The surface this binder covers on Escherichia coli D-glycero-beta-D-manno-heptose-1,7-bisphosphate 7-phosphatase centres on an exposed strand edge. An acidic helix and loop lie to one side, and a patch of tyrosine and leucine side chains to the other.

Target sequence: MAKSVPAIFLDRDGTINVDHGYVHEIDNFEFIDGVIDAMRELKKMGFALVVVTNQSGIARGKFTEAQFETLTEWMDWSLADRDVDLDGIYYCPHHPQGSVEEFRQVCDCRKPHPGMLLSARDYLHIDMAASYMVGDKLEDMQAAVAANVGTKVLVRTGKPITPEAENAADWVLNSLADLPQAIKKQQKPAQ

Starting minibinder, 63 residues: QSGWRLVLFTFPVLDENGNLERVRFQFYFDDDDPDSGITPEEFQELRKLKKEGRKLYKKAKKQ

Predicted structure:
């Protein structure tokens, strides 16, 4: 059997950075307090870190793919300067109702479809049952279910949590910053 | 249904003069075109190169 690694699948907006809406410029990208330290700890604990983000703003003409790429390169290097090396960055630029023809489509990569998660699984040899999905929306939880990710984690740092999202999640945390300790508590059962 | 799954992957490497050079790779997956992306083996090789480049970058930055 090929060697596999557990992963933390991470939404971007509302999980890593503050969701200011259609964030596409460095000056508007704000890391959420404590998430960089948490991501570094998760790497130390043996997890691959994989960003999986819907970026329908590209299809909707709110910003260009080039602007997204420039911001993403900056984010990747900013994390690396803090000793957080991401193992993969996946995004979906599509929307079936997008105004930009190149990106107006139905696809298998846009969450809640599991395509980005499944590609990461195959390319990184991820043990999905030992892995976590962290996001702020129902679509994040649904993509994780469809990809057989072991633990669905909903965070309060983005969009308001809906009852449907809460019901689909295994854990609700105040922030990604709390995930390392939450995992450690699970590994040492309490009474 | 076809879709694109894009992976942005940046590799910092040193050039022949020892100056830091940033190398950007993008991968486009088109479900209808099996030749549009890279293989898992190629992706793993790029990940190794990224890790090695990061180590060199950190050494150069400390000097």
């Amino acid at each position: 059997m090929a060697k596999s690694v557990p992963a933390i699948f991470l939404d971007r907006d509302g999980t890593i950075n503050v969701d200011h809406g259609y964030v596409h410029e460095i000056d508007n990208f704000e890391f959420i307090d404590g998430v960089i330290d948490a991501m570094r700890e998760l790497k130390k604990m043996g997890f691959a870190l994989v960003v999986v983000t819907n970026q329908s703003g590209i299809a909707r003409g709110k910003f260009t793919e080039a602007q997204f790429e420039t911001l993403t390169e900056w984010m990747d290097w900013s994390l690396a300067d803090r000793d957080v090396d991401l193992d993969g960055i996946y995004y979906c630029p599509h929307h079936p109702q997008g105004s930009v023809e190149e990106f107006r489509q139905v696809c298998d990569c846009r969450k809640p479809h599991p395509g980005m998660l499944l590609s990461a699984r195959d390319y990184l040899h991820i043990d999905m049952a030992a892995s976590y999905m962290v996001g702020d929306k129902l679509e994040d939880m649904q993509a994780a279910v469809a990809a057989n990710v072991g633990t669905k984690v909903l965070v309060r740092t983005g969009k308001p949590i809906t009852p449907e999202a809460e019901n689909a999640a295994d854990w609700v945390l105040n922030s990604l910053a709390d995930l390392p300790q939450a995992i450690k508590k699970q590994q040492k059962p309490a009474q | 249904q076809s879709g694109w799954r894009l992976v942005l992957f940046t590799f910092p490497v040193l050039d022949e003069n020892g100056n830091l050079e940033r190398v950007r790779f993008q991968f486009y997956f088109d479900d209808d075109d099996p030749d549009s992306g890279i293989t898992p083996e190629e992706f793993q090789e790029l990940r190794k190169l990224k890790k090695e480049g990061r180590k060199l970058y950190k050494k150069a930055k400390k000097q």

The binder's first strand runs along target I89 to Y91, and its second reaches target E69 and E73. Its helix rests against target Y123 and L124, then presents arginines and lysines to a series of aspartates.

All structures and effects on binding here are computed predictions, not measurements. Each design is made from, and compared with, the incumbent, the best design so far. Mutations always refer to the binder.

Introducing L6G/L20F is predicted to raise binding, and this design becomes the incumbent. In the binder's first strand, L6 leans on target Y91, whereas G6 forms a backbone hydrogen bond with it. Removing the side chain plausibly lets the strands pair more closely. Binder R5 also gains contacts with target G115 and S119. Position 20 makes no lasting target contact either way, so the glycine is the likelier cause, though the two mutations are not separated.

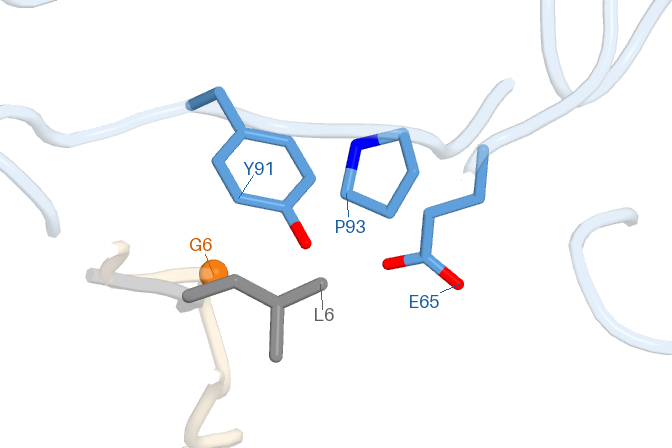
L6G near target E65, Y91 and P93, with the old side chain in gray, the new residue in orange and target residues in blue. Only one of the repeated predictions is pictured each time, with dashes for its possible hydrogen bonds; the text goes by what most predictions agree on, which may be fewer bonds.

For S2H, the computed call is essentially unchanged binding, and the incumbent stays. The serine, in the binder's opening loop, only grazes target V106, C107 and D108, and the histidine grazes just D108. So loose a contact seems to offer little to gain or lose.

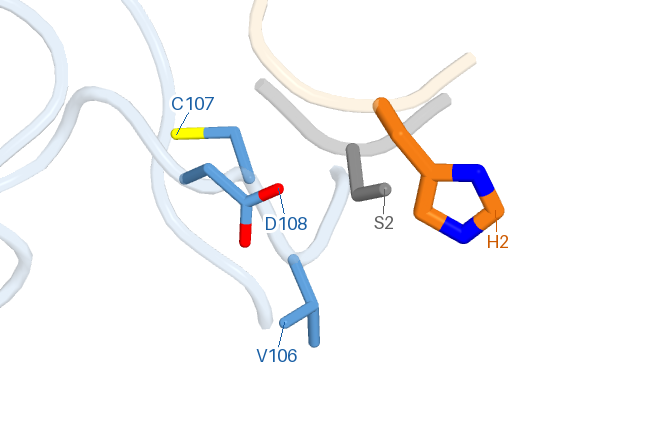
S2H beside target V106, C107 and D108.

R5V/R22P/Q26T is modelled as unfavorable and is dropped. Binder V5 keeps the arginine's contacts with target C109 and M116 but loses G115 and S119. In the second strand, T26 hydrogen bonds to target E69 where the glutamine reaches E65 and Y91. Binder P22 still meets target W77 and adds E73, but proline lacks a backbone NH and often distorts strands. Any of the three could account for the loss.

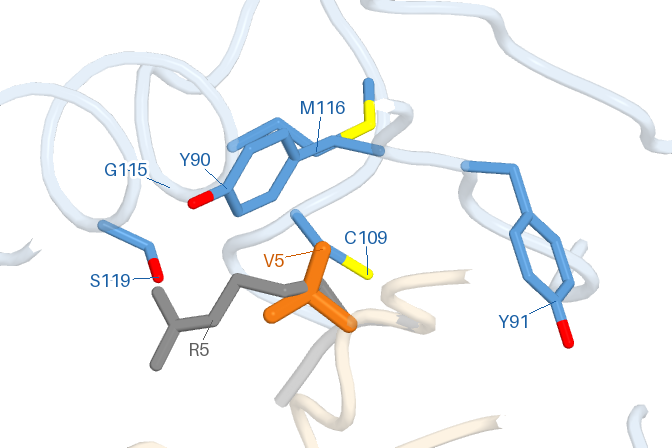
R5V among target C109, G115, M116 and S119.

The F29L variant's predicted engagement with the target intensifies, making it the incumbent. Both side chains at this second-strand position lie against target Y123. With leucine in place, binder F43 reaches target Y90, and binder R5 moves its hydrogen bond from target G115 to S119. The smaller side chain may let its neighbours settle around the two tyrosines while keeping the patch hydrophobic.

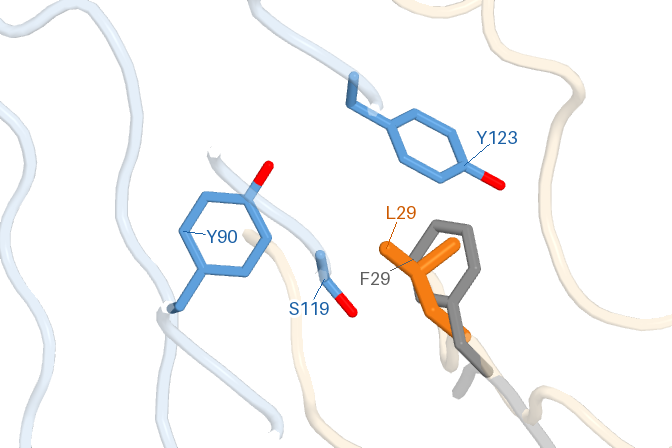
F29L with target Y90, S119 and Y123.

Introducing V7K/Q44I is expected to lower binding sharply, and the pair is discarded. In the incumbent, V7 sits against target Y90, while Q44 in the helix hydrogen bonds to the backbone of target Y123. The mutant cannot be placed reliably on the target, so its contacts are unknown. Burying a charge beside the strand pairing and removing a hydrogen-bonding amide are both plausible costs.

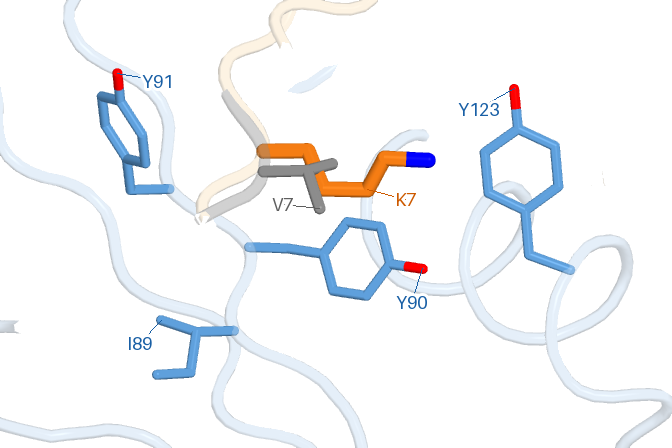
V7K near target I89, Y90, Y91 and Y123.

With R5T, predicted binding improves slightly, and the mutation is carried forward. The arginine stretches to target C109, G115, M116 and S119, while the threonine keeps M116 and adds Y90. Its branched side chain suits a strand, which may offset the lost reach and binder W4's lost contacts with target P93 and F103.

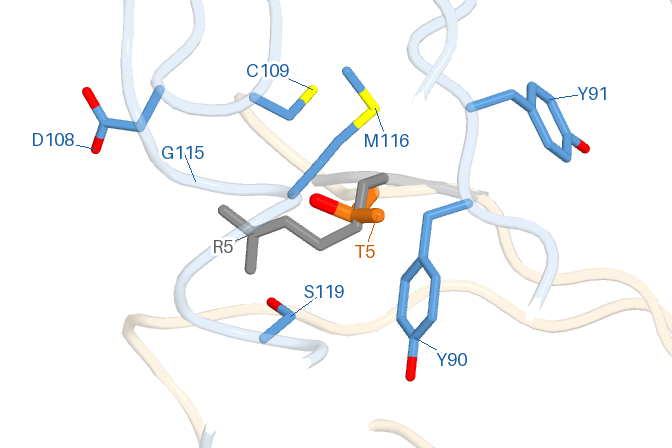
R5T among target Y90, C109, M116 and S119.

L8I has no clear effect on modelled binding, so the incumbent stands. Isoleucine preserves the backbone hydrogen bond to target I89 and the contacts with E69 and T72, and adds F68 and Y91. Nearby, binder T10 trades hydrogen bonds to target E73 and W77 for one to D76. These changes may cancel out: touching more residues does not by itself improve a design.

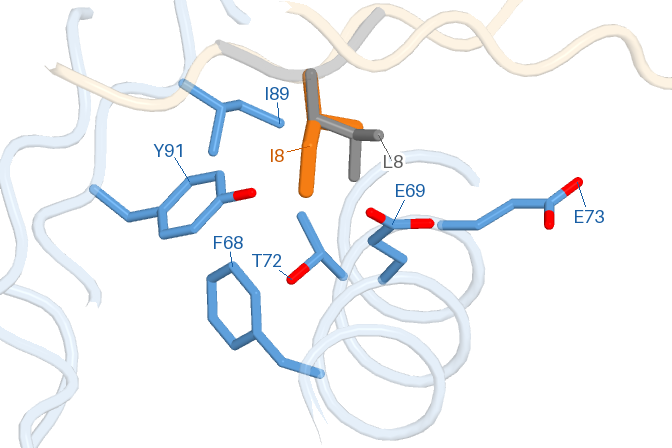
L8I with target F68, E69, T72, I89 and Y91.

The R47L variant's engagement is predicted to fade, and the arginine is retained. From the binder's helix, R47 forms a salt bridge with target D87 and lies along L124. Leucine touches D87 without answering its charge and no longer holds L124. Arginine probably suits this spot because it combines a long nonpolar stem with a positive tip.

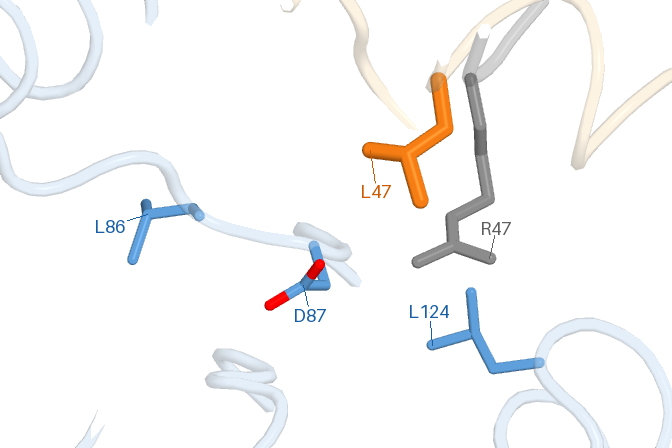
R47L beside target L86, D87 and L124.

Introducing V7L/L8I/F9L raises predicted binding, and all three first-strand mutations enter the incumbent. Binder L7 stays on target Y90, I8 again adds target F68 and Y91, and position 9 has no persistent target contact before or after. Elsewhere, binder W4 regains target F103 and binder Y28 regains target E65. Since L8I alone is neutral, the gain presumably needs V7L or F9L, perhaps in concert with the isoleucine.

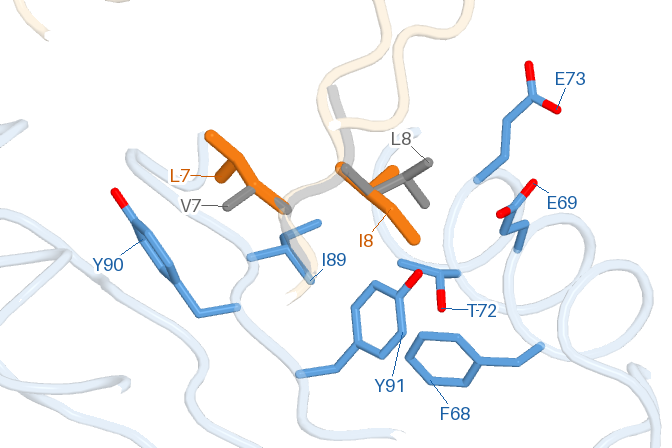
L8I and V7L against target F68, T72, I89, Y90 and Y91.

For W4V/F11I, the computed call is weaker binding, and neither mutation is kept. In the binder's opening loop, the broad W4 ring covers target P93, H94 and F103, whereas valine only brushes this area. Position 11 skims target W77 with either residue. Lost aromatic coverage is the more evident explanation, although F11I may contribute.

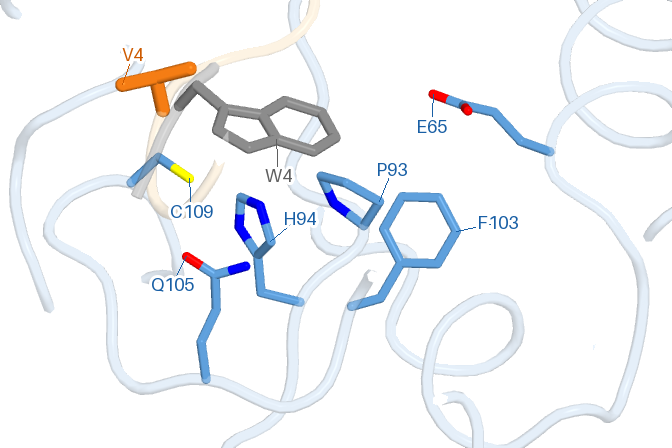
W4V near target P93, H94 and F103.

R24K is slightly unfavorable in the prediction, leaving the incumbent in place. The second-strand arginine lies across target E69 and E73, bonding to the backbone of the first and forming a salt bridge with the second. Lysine pairs with both charges but gives up the backbone bond and the close fit against E69, and binder T10 rearranges its hydrogen bonds. Covering this helix surface may matter more than adding a salt bridge.

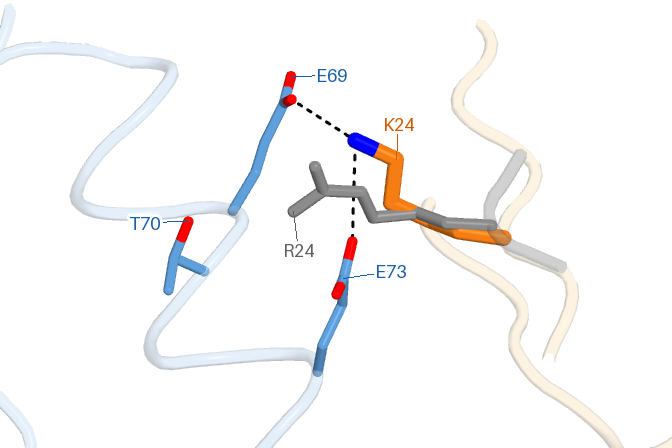
R24K facing target E69, T70 and E73.

The Q26V/F43I variant's modelled engagement falls steeply, and it is set aside. Binder V26 still touches target E69 but cannot make the glutamine's hydrogen bond to Y91. In the helix, F43 spans target Y123 and L124, while isoleucine reaches only Y123. Binder R54 also loses its salt bridge to target D76. Both strand and helix give up contacts, so this design alone cannot apportion the damage.

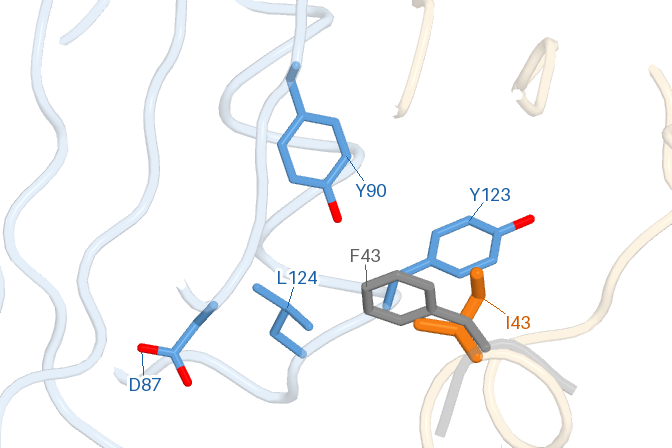
F43I with target D87, Y90, Y123 and L124.

Introducing R24M/K58R is expected to strengthen binding, and the pair joins the incumbent. Methionine lies across target E69 and E73 without the arginine's polar bonds, so binder position 24 evidently can do without a charge. Near the end of the helix, R58 keeps the lysine's salt bridges to target D83 and D85 and adds a hydrogen bond to the backbone of A80. Either the flexible nonpolar cover or arginine's extra hydrogen-bond donors could supply the gain.

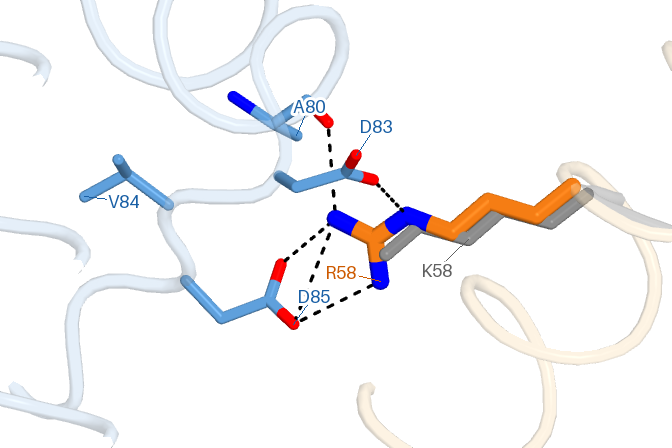
K58R beside target A80, D83, V84 and D85.

With W4Y/R54L, computed binding is about the same, and the incumbent holds. Binder Y4 keeps target H94 but loses P93 and F103. In the helix, L54 touches target D85 in place of the arginine's salt bridge to D76 and contacts with W77 and A80. New contacts elsewhere, including a hydrogen bond from binder Y57 to target W77, may compensate, but the contacts do not fully explain the tolerance.

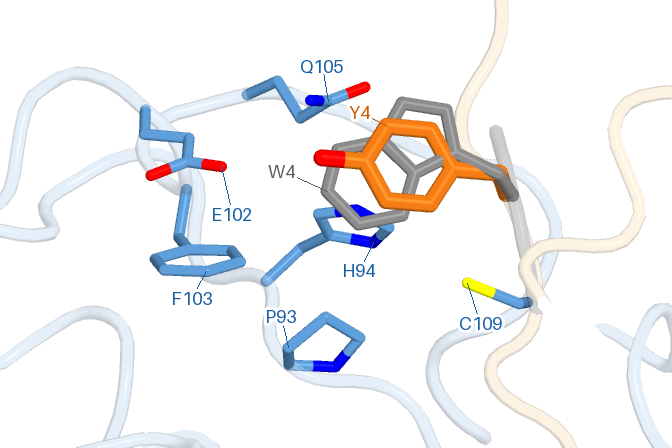
W4Y near target P93, H94, F103 and C109.

W4Y/R22V/R58D is predicted to be strongly unfavorable and is not adopted. Binder Y4 again holds only target H94, and V22 keeps target W77 while adding E73. At position 58, aspartate loses the bonds to target A80, D83 and D85 and puts a negative charge next to D83. Repulsion from this acidic loop is the likeliest cause, though the charge reversal is not tested alone.

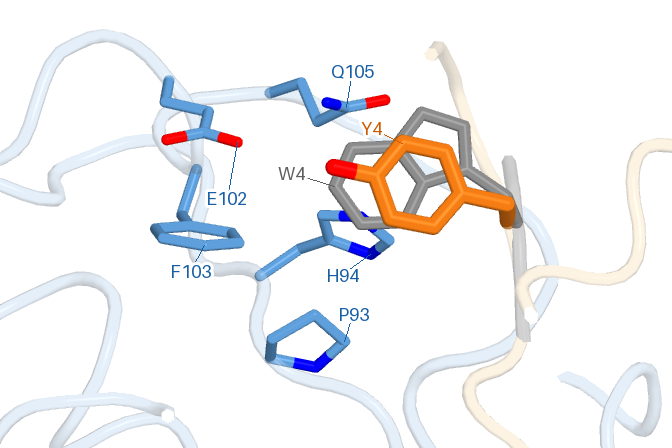
W4Y beside target P93, H94, E102, F103 and Q105.

The W4Y/Q26V variant's engagement is expected to remain steady, so the incumbent is unchanged. Here the tyrosine touches target P93 and hydrogen bonds to E65, giving up H94 and F103, while binder S2 and G3 gain hydrogen bonds to the target. Binder V26 again loses the bond to target Y91. That Q26V is tolerated here points toward F43I as the main cost in Q26V/F43I, although the backgrounds differ.

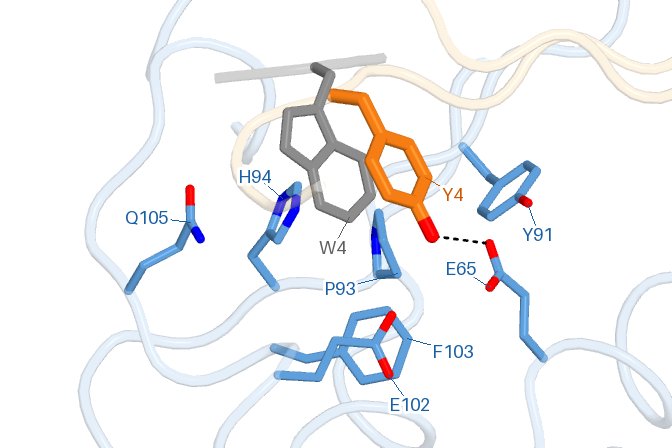
W4Y with target E65, Y91, P93 and H94.

Introducing W4Y/N19E/R47L leaves predicted binding intact without displacing the incumbent. Binder Y4 shifts from the tryptophan's site to target C107, position 19 remains without a stable target contact, and L47 only skims target D87 and L124, losing the salt bridge. Because R47L alone is unfavorable in an earlier incumbent, something here appears to compensate. The new hydrogen bonds from binder S2 and G3 to target E102, Q105 and H94 are one possibility.

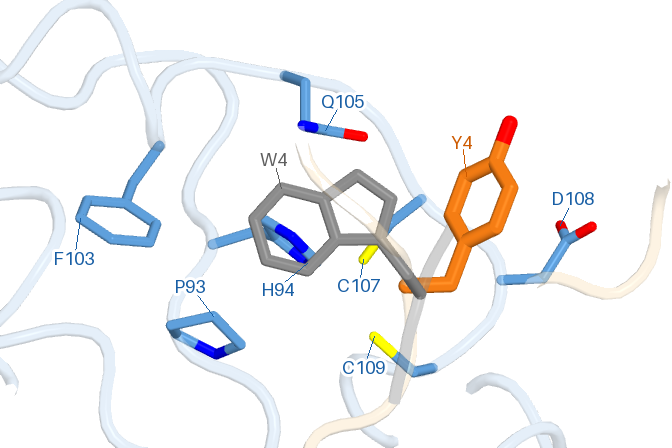
W4Y among target P93, H94, F103 and C107.

The best design overall is the one produced by R24M/K58R, which carries R5T/G6 in place of the original arginine and leucine, along with V7L/L8I/F9L, L20F and F29L. It is predicted to bind far better than the start, with a confidently modelled interface.

Final sequence: QSGWTGLILTFPVLDENGNFERVMFQFYLDDDDPDSGITPEEFQELRKLKKEGRKLYRKAKKQ

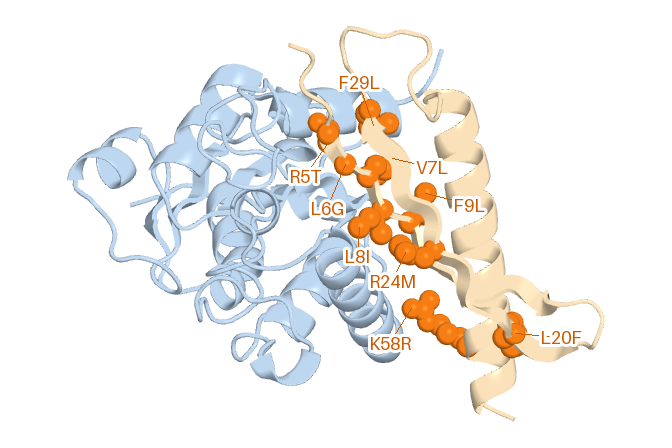
The final complex, with the target in pale blue, the binder in pale orange and side chains that differ from the start as orange spheres.

Against this target, the predictions favor a binder strand that pairs with target I89 and Y91 through the backbone of positions 8 and 6. Glycine appears to suit position 6, and threonine has a slight edge over arginine at 5. Aliphatic side chains at 7 and 8 cover target Y90 and the neighbouring helix. For the patch around target Y123 and L124, the favored arrangement is leucine at binder position 29, phenylalanine at 43 and a hydrogen-bonding glutamine at 44. Position 4 seems to want a large aromatic ring, with tyrosine tolerated in several combinations, and methionine serves at 24 despite facing glutamates.

Along the target's aspartates, the predictions favor a positively charged helix face, particularly arginine at binder position 58, while the arginines at 47 and 54 can be replaced in some combinations. They argue against removing R47 on its own and, mildly, against lysine at 24. On the less certain evidence of combined mutations, they also advise against an acid at 58, a charge at 7 with loss of the amide at 44, proline in the second strand, and smaller aliphatic residues in place of the rings at 4 and 43.